Scientist: The target is a TFIIS N-terminal domain-containing protein from Oryzeae: MVFQVPHQHWKRFLRAFTSVNEAIEAANPAISRAEFRNTSLKILEMLINENDAARAQELCVVLDDIMIQSLRTLEMVTVKPEMLASTDLVQDVGDLGKHESERVRGLATGIVRGWKASVKAELVKAAAAMEKLS

The starting antibody Fv, numbered sequentially along each chain, is: VH: QVQLQHSGGGLEQPGGSLRISCAASGFDDDDYDESWVRQAPGKGLQWVSTISSYLGITHYADSVRGRFTVSRDTSKNMVYLQMNSLRVEDTALYYCVKGDGVFDFWGQGTLVTVSS VL: DIQMTQSPATLSVSPGETVTLSCRASQSVGFGYAWYRHKAGQAPMILVSGANPQHSGAPARFSGSGYGTEFTLTITSLQSEDFAVYYCLQNYKRRGTFGQGTKVEVK

In silico complex, binder last:
């Protein structure tokens, strides 16, 4: 039996939205994500109930644009290593590397690469500090 | 068309090791997460582990963390579950599963029995 | 971990009837849920999911509904192969959990 999986990649966007929204709010509590949460939910509900392929694609483009804006906001806030270690944020953003939009893929991949470099730099800094204790 | 073929099950002693495998065919791409789900005799379904499609990030149920390792060989379309330090309660029918967000495609399962 | 509670535990019905099975999550899982039919001697089969409430790979008599914490599976015009155990699943945060199962049996 062959299962048809149109729109399956959209489910991963919603997990990424949750993780991105929570990370933004944790990094800067002054930034509210309530409107972005409400908007993406309404669009997803419309998409799930949509039978017309052209209209479904239009809703997908809107979700892509909301994700792009959210990723740009995520780039601008400081995400602490403990957030990366204690949540699914790295995986949820990293999974966007499979997104069909190059803009989404490029932003997501760049963010994960930046986090890896930042954690690596902190480890090098910690190792140097430990050697000074001798 | 799409198929998940199991191999590698059998009988092992407590404390022993076993590797079970799953071969995928008929899938157009490798963009699915790959998971193991088990069912012990007389029990319901229990998720065991997942390896993510893009970054290969692994997740484990608490009952198997530190003892089981999930891995993938994309060149062979194979998924493996290395089971170490086996316990009697690991006795189950083990299913390999592919999916995107949920568990879409299931193999027929392979039986792992752990007893003295 | 998120608990999935199914009801009823057992359902006795006749072929041709329409039934509704229920599942409740202990916290919101959004659309990250699915329903499976598990017949003895066979692998579980996906019937519906939150993102695909009328899944094209499953018979049209199966439909799903729900969001967040409460979900239903509706089976119209039960067939002989539908007397089986049904499981709901959440996999919202990649730590999947199944409900305990609902056994649908012939009256």
């Amino acid at each position: 039996m062959v299962f048809q999986v149109p729109h399956q990649h959209w489910k991963r966007f919603l997990r990424a939205f949750t993780s991105v929204n929570e990370a933004i709010e944790a990094a800067n509590p002054a930034i509210s994500r309530a409107e972005f949460r409400n908007t993406s939910l309404k669009i997803l509900e419309m998409l799930i109930n949509e039978n017309d392929a052209a209209r479904a694609q239009e809703l997908c483009v809107v979700l892509d644009d909301i994700m792009i804006q959210s990723l740009r906001t995520l780039e601008m806030v400081t995400v602490k290593p403990e957030m990366l270690a204690s949540t699914d944020l790295v995986q949820d953003v990293g999974d966007l590397g499979k997104h069909e939009s190059e803009r989404v893929r490029g932003l997501a991949t760049g963010i994960v690469r930046g986090w890896k470099a930042s954690v690596k730099a902190e480890l090098v800094k910690a190792a140097a500090a430990m050697e000074k204790l001798s | 068309q799409v198929q998940l073929q199991h191999s590698g099950g059998g009988l092992e002693q407590p404390g022993g090791s076993l590797r079970i495998s799953c071969a995928a065919s008929g899938f157009d791409d490798d963009d699915y997460d790959e998971s193991w789900v088990r069912q012990a005799p007389g029990k319901g379904l229990q998720w065991v582990s997942t390896i993510s499609s893009y970054l290969g990030i692994t997740h484990y149920a608490d009952s198997v963390r530190g003892r089981f390792t999930v891995s993938r060989d994309t060149s062979k379309n194979m998924v493996y579950l290395q089971m170490n330090s086996l316990r009697v309660e690991d006795t189950a029918l083990y299913y390999c599963v592919k999916g995107d967000g949920v568990f879409d495609f299931w193999g027929q399962g392979t039986l792992v029995t752990v007893s003295s | 971990d998120i608990q999935m509670t199914q009801s009823p535990a057992t359902l006795s019905v006749s072929p041709g009837e329409t039934v509704t099975l229920s599942c409740r999550a202990s916290q919101s899982v959004g659309f990250g849920y699915a329903w499976y039919r598990h017949k003895a001697g066979q692998a579980p089969m996906i019937l519906v999911s939150g993102a695909n409430p009328q899944h094209s790979g499953a018979p049209a008599r199966f439909s799903g509904s729900g969001y967040g914490t409460e979900f239903t599976l509706t089976i119209t015009s039960l067939q002989s192969e539908d007397f089986a155990v049904y499981y709901c699943l959440q996999n919202y945060k990649r730590r999947g959990t199944f409900g305990q199962g609902t056994k649908v049996e012939v009256k």

Colleague: All the structures and effects we discuss are computed predictions, plausible but untested by measurement.

Scientist: What happens with light-chain Gly50 to Phe plus Arg94 to Gln?

Colleague: Predicted affinity falls sharply, so the starting design remains our template. Gly50 only grazes target Ile48, while Arg94, in CDR-L3, forms salt bridges with target Asp92 and Asp95. The variant cannot be placed reliably, and either the added bulk or the lost charge could be responsible.

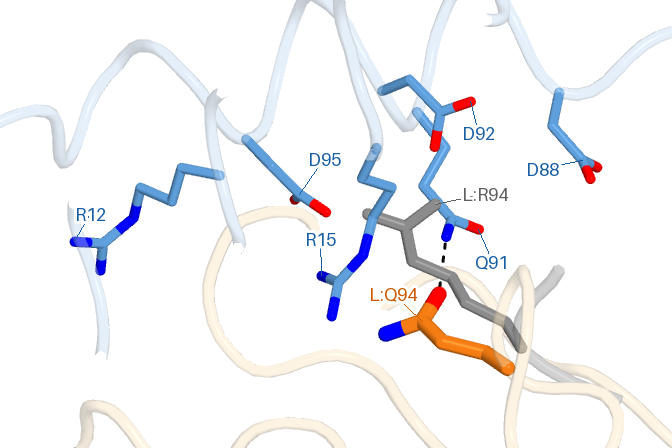
Light-chain Arg94 to Gln near target Arg15, Asp92 and Asp95, with the old side chain gray, the new one orange and target residues blue. Each close-up shows one of several predicted models, with close polar atoms joined by dashes; some don't hold up in repeat predictions, and the text doesn't count them.

Scientist: And heavy-chain Ser53 to Glu with Phe105 to Ser?

Colleague: The predicted effect is neutral, and neither is kept. In CDR-H2, Glu53 turns a hydrogen bond with target Lys98 into a salt bridge, perhaps worth little extra when water competes for both charges. Position 105 makes no lasting target contact either way.

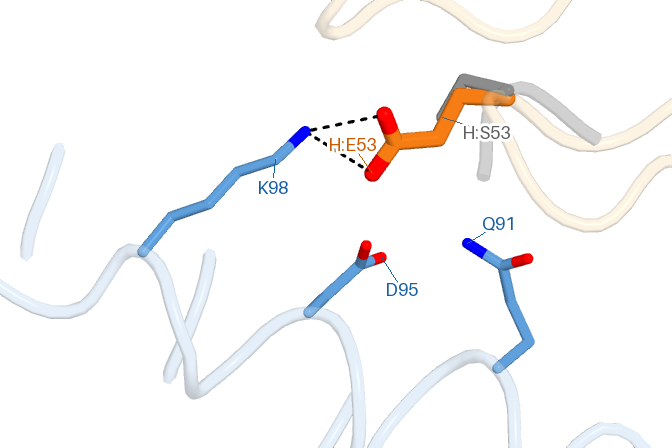
Heavy-chain Ser53 to Glu near target Lys98, with the old binder laid onto the new pose.

Scientist: What about heavy-chain Leu55 to Thr?

Colleague: Predicted affinity holds level, so Leu55 stays. Leucine brushes target Val90 and Gly94, while the smaller threonine rests against Gly94, apparently an even trade.

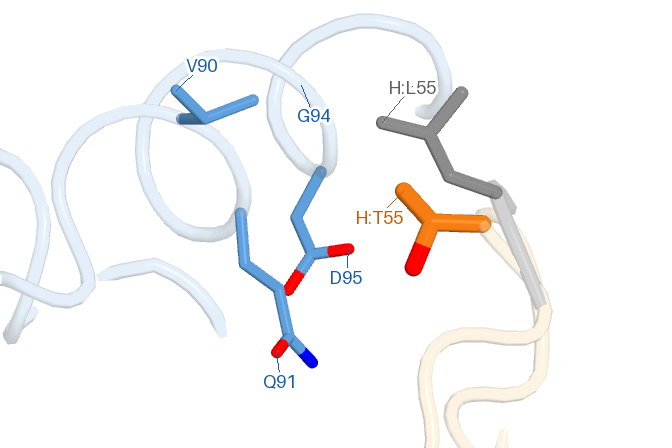
Heavy-chain Leu55 to Thr beside target Val90 and Gly94.

Scientist: How does light-chain Tyr92 to Pro fare?

Colleague: The modelled interaction gets weaker, and we keep Tyr92. Its backbone hydrogen bond to target Arg15 disappears, as does that of neighboring Asn91, possibly because proline's rigid ring reshapes CDR-L3. The binder shifts, and a new salt bridge from heavy-chain Asp33 to target Arg15 does not compensate.

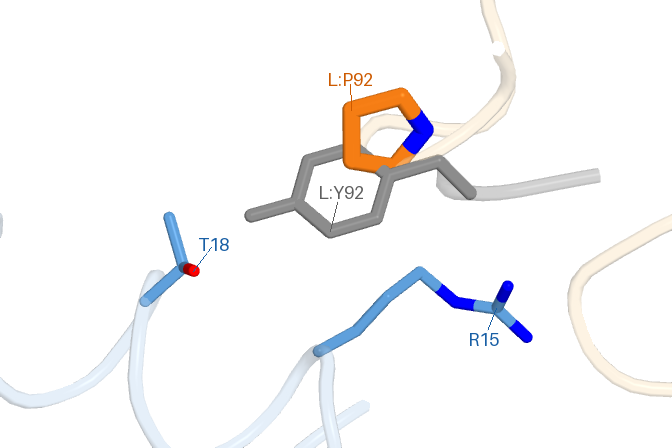
Light-chain Tyr92 to Pro beside target Arg15 and Thr18.

Scientist: And heavy-chain Ile57 to Asn?

Colleague: Predicted affinity rises sharply, making this the template. Isoleucine lies against target Gln91, whereas asparagine's amide hydrogen-bonds to target Asp88. The binder resettles, with heavy-chain Ser53 and Tyr54 replacing His59 as hydrogen-bond partners of target Gln91, though light-chain Asn91 loses its bond to target Arg15. A polar side chain seems to fit CDR-H2 better to this polar patch.

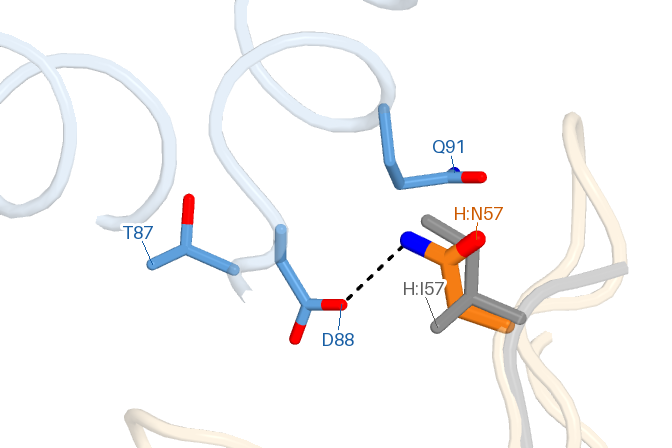
Heavy-chain Ile57 to Asn near target Asp88 and Gln91, with the old binder laid onto the new pose.

Scientist: What does light-chain Asn52 to Ser do?

Colleague: The modelled interaction is about as strong as before, so the template stands. This CDR-L2 position merely exchanges a glancing contact with target His7 for one with Lys11.

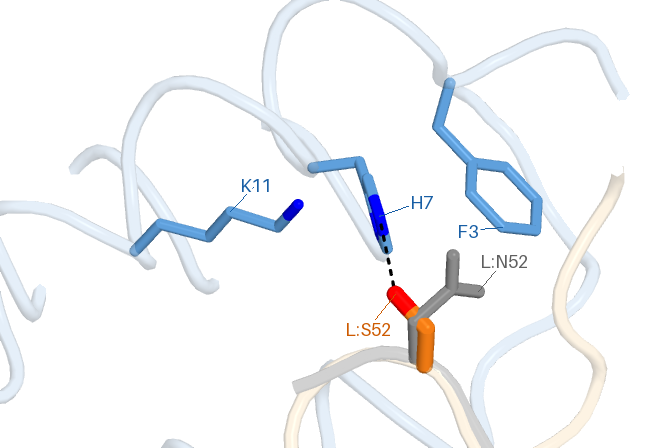
Light-chain Asn52 to Ser near target His7 and Lys11.

Scientist: And light-chain Lys93 to Arg?

Colleague: Predicted affinity hardly moves, and Lys93 stays. Either positive side chain forms a salt bridge with target Glu22. Elsewhere, heavy-chain Asp100 loses its bridge to target Arg15 without evident cost.

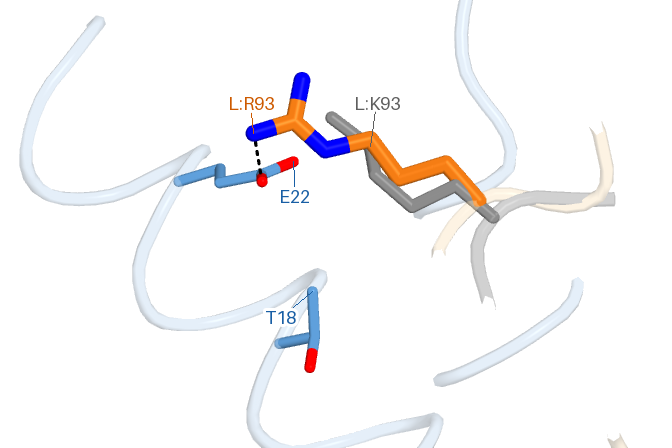
Light-chain Lys93 to Arg beside target Thr18 and Glu22.

Scientist: What about light-chain Ala51 to Tyr with Arg94 to Lys?

Colleague: The predicted effect is strongly negative, so both are dropped. In the template, Ala51 nestles against target Trp10 and Lys11, and Arg94 pairs with target Asp88 and Asp92. No dependable binding arrangement emerges for the variant. Tyrosine may be too large, or lysine may poorly mimic arginine's broad charged group, but the two effects cannot be separated.

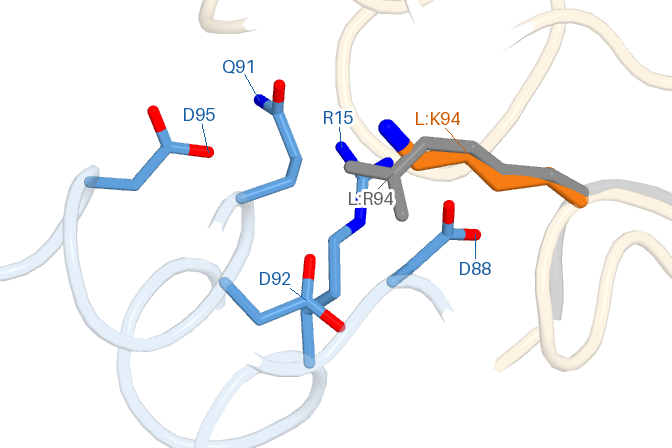
Light-chain Arg94 to Lys near target Asp88 and Asp92, with the variant laid onto the template's pose.

Scientist: And light-chain Gln54 to Ile?

Colleague: There is no real change in predicted affinity, so Gln54 remains. Neither side chain steadily engages the target from this part of CDR-L2.

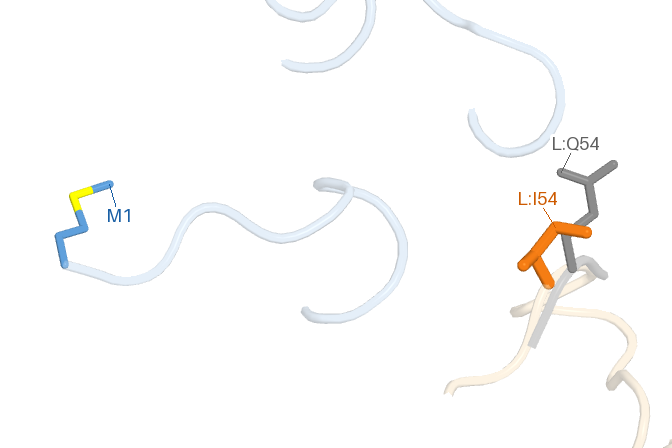
Light-chain Gln54 to Ile, shown with target Met1.

Scientist: How about heavy-chain Tyr54 to Thr?

Colleague: The predicted effect is neutral, leaving Tyr54 in place. Both residues hydrogen-bond to target Gln91 through their backbone. Threonine gives up contact with target Gly94 while its hydroxyl bonds to target Asp95, and these may offset each other.

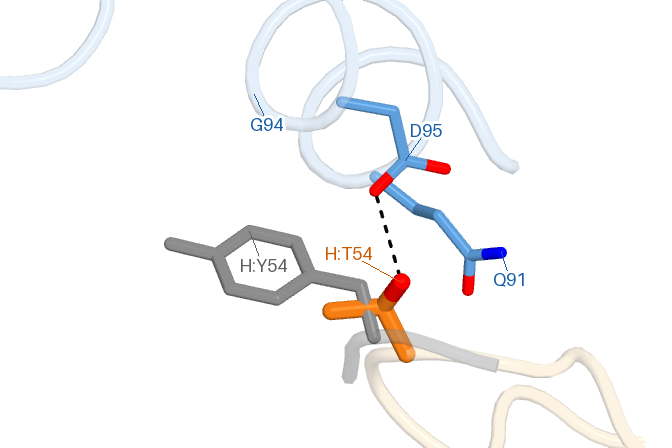
Heavy-chain Tyr54 to Thr beside target Gln91, Gly94 and Asp95.

Scientist: What does heavy-chain Gly101 to Asn do?

Colleague: The modelled interaction gets stronger, and this becomes the template. Glycine makes no stable contact from CDR-H3, but asparagine hydrogen-bonds to the backbone of target Lys11 and uses its own backbone to bond to target Arg15. The backbones of light-chain Asn91 and Tyr92 also regain bonds to that arginine. This network plausibly outweighs the salt bridge to it that heavy-chain Asp100 loses.

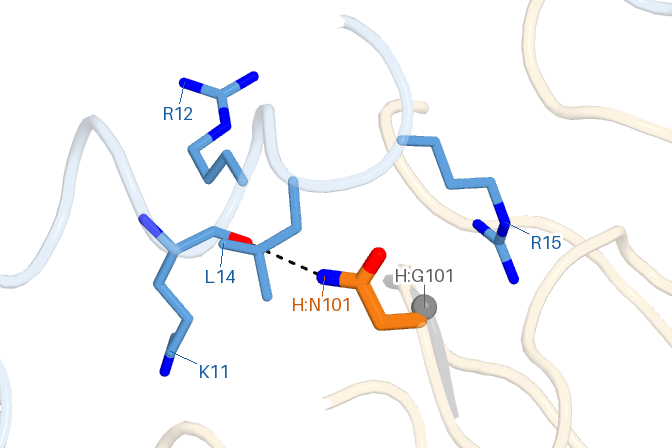
Heavy-chain Gly101 to Asn beside target Lys11 and Arg15.

Scientist: And light-chain Lys93 to Arg on this template?

Colleague: Predicted affinity is again level, so Lys93 stays. The salt bridge to target Glu22 persists, suggesting that either positive group serves.

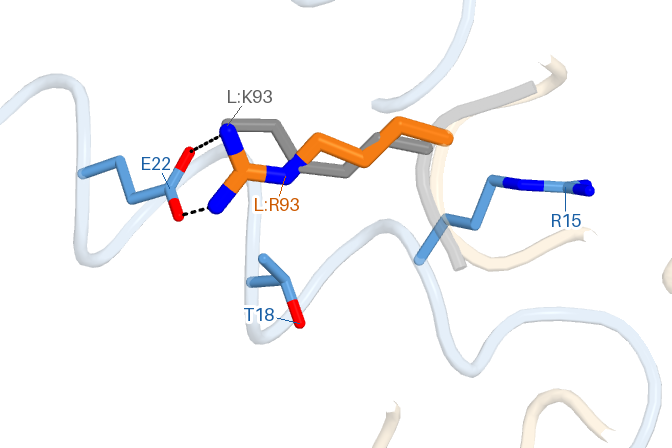
Light-chain Lys93 to Arg near target Arg15, Thr18 and Glu22.

Scientist: What about heavy-chain Ser53 to Arg with light-chain Gly32 to Ile?

Colleague: The predicted effect is positive, and both join the template. Ser53 hydrogen-bonds to target Gln91; Arg53 holds that partner through its backbone and adds a salt bridge to target Asp95, despite approaching the like charge of target Arg15. In CDR-L1, Ile32 lies against target Leu14 and Arg15, where glycine has no steady contact. The charge pair, the added nonpolar surface or both could explain the gain.

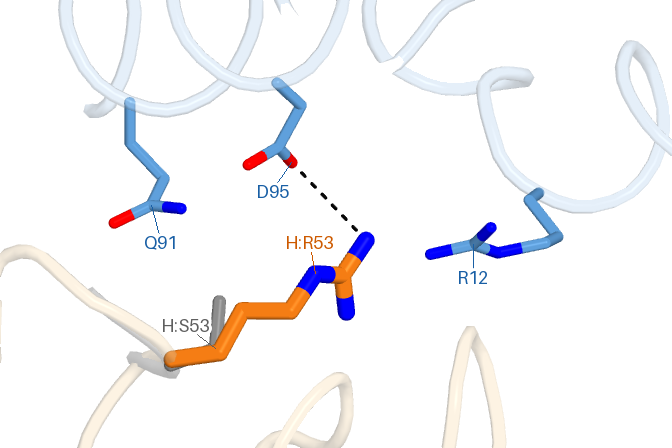
Heavy-chain Ser53 to Arg near target Arg12, Gln91 and Asp95.

Scientist: And heavy-chain Asp33 to Tyr?

Colleague: Predicted affinity falls, so Asp33 stays in CDR-H1. Aspartate only skims target Arg15, whereas tyrosine hydrogen-bonds to target Arg15 and Asp95. However, heavy-chain Ser52 and Arg53 lose their hydrogen bonds to target Gln91. The large ring may win its own contacts at the expense of CDR-H2.

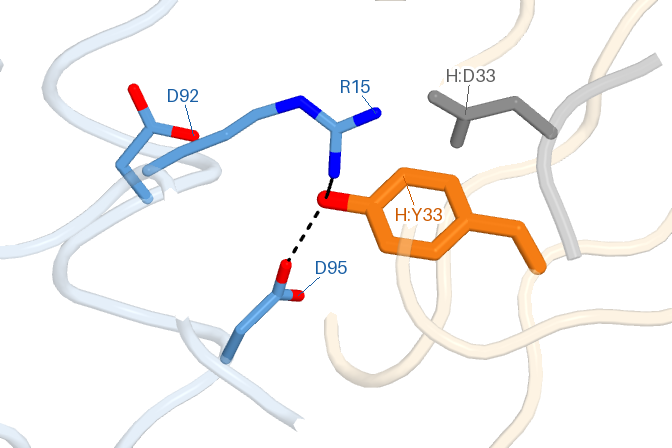
Heavy-chain Asp33 to Tyr near target Arg15, Asp92 and Asp95.

Scientist: How does light-chain Asn52 to Ser fare now?

Colleague: The modelled interaction is essentially unchanged, and the template stands. Asn52 now hydrogen-bonds to target Lys11, which serine scarcely reaches, so that bond seems dispensable.

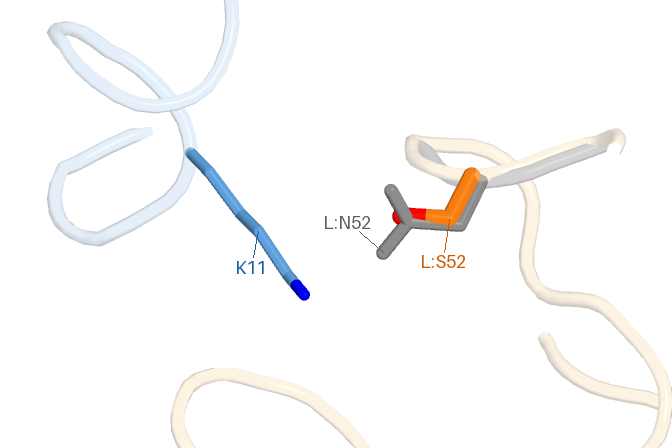
Light-chain Asn52 to Ser beside target Lys11.

Scientist: And heavy-chain Asp100 to Tyr with light-chain Asn52 to Glu?

Colleague: Predicted affinity stays about the same, and neither is adopted. Tyr100 keeps aspartate's contact with target Arg12 and adds hydrogen bonds to it and to target Arg15. Glu52 touches target Lys11 without asparagine's hydrogen bond, and heavy-chain Asp31 no longer rests against target Arg12. Gains and losses may cancel.

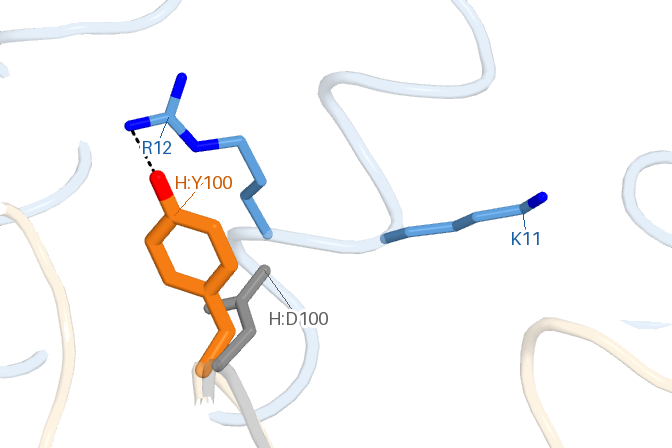
Heavy-chain Asp100 to Tyr beside target Lys11 and Arg12.

Scientist: Which design is best overall?

Colleague: The one carrying heavy-chain Ser53 to Arg, Ile57 to Asn and Gly101 to Asn, plus light-chain Gly32 to Ile. Its predicted affinity is far above the starting design's, and its sequence is: VH: QVQLQHSGGGLEQPGGSLRISCAASGFDDDDYDESWVRQAPGKGLQWVSTISRYLGNTHYADSVRGRFTVSRDTSKNMVYLQMNSLRVEDTALYYCVKGDNVFDFWGQGTLVTVSS VL: DIQMTQSPATLSVSPGETVTLSCRASQSVGFIYAWYRHKAGQAPMILVSGANPQHSGAPARFSGSGYGTEFTLTITSLQSEDFAVYYCLQNYKRRGTFGQGTKVEVK

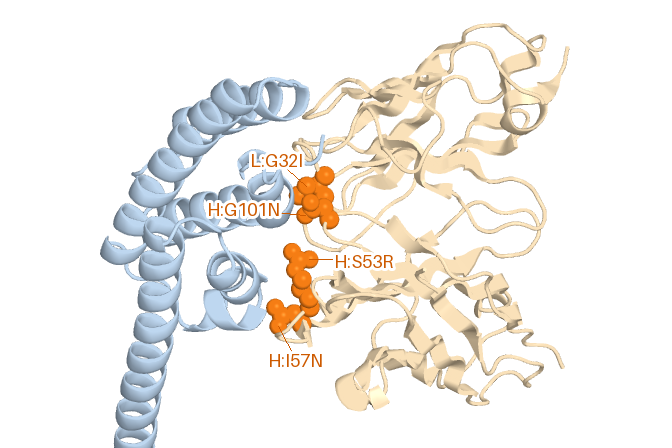
The final complex, with the target pale blue, the binder pale orange and side chains that differ from the start as orange spheres.

Scientist: So what does this target want from a binder?

Colleague: The predictions favor well-placed hydrogen bonds along its helices. The clearest cases are the amides of heavy-chain Asn57, facing target Asp88, and heavy-chain Asn101, facing target Lys11 and Arg15. Heavy-chain Arg53 at target Asp95 and light-chain Ile32 at target Leu14 are favored as a pair.

In the modelled interface, positive light-chain Lys93 and Arg94 meet acidic target residues, Glu22 for the former and Asp88 and Asp92 for the latter. The rings of light-chain Phe31, Pro53 and Tyr67 cover the nonpolar patch around target Leu41 and Ile48, though no variant tests them.

The predictions disfavor proline at light-chain 92 and tyrosine at heavy-chain 33, which cost hydrogen bonds around target Arg15 or Gln91. Above all, they disfavor replacing light-chain Arg94 while adding an aromatic ring at light-chain 50 or 51.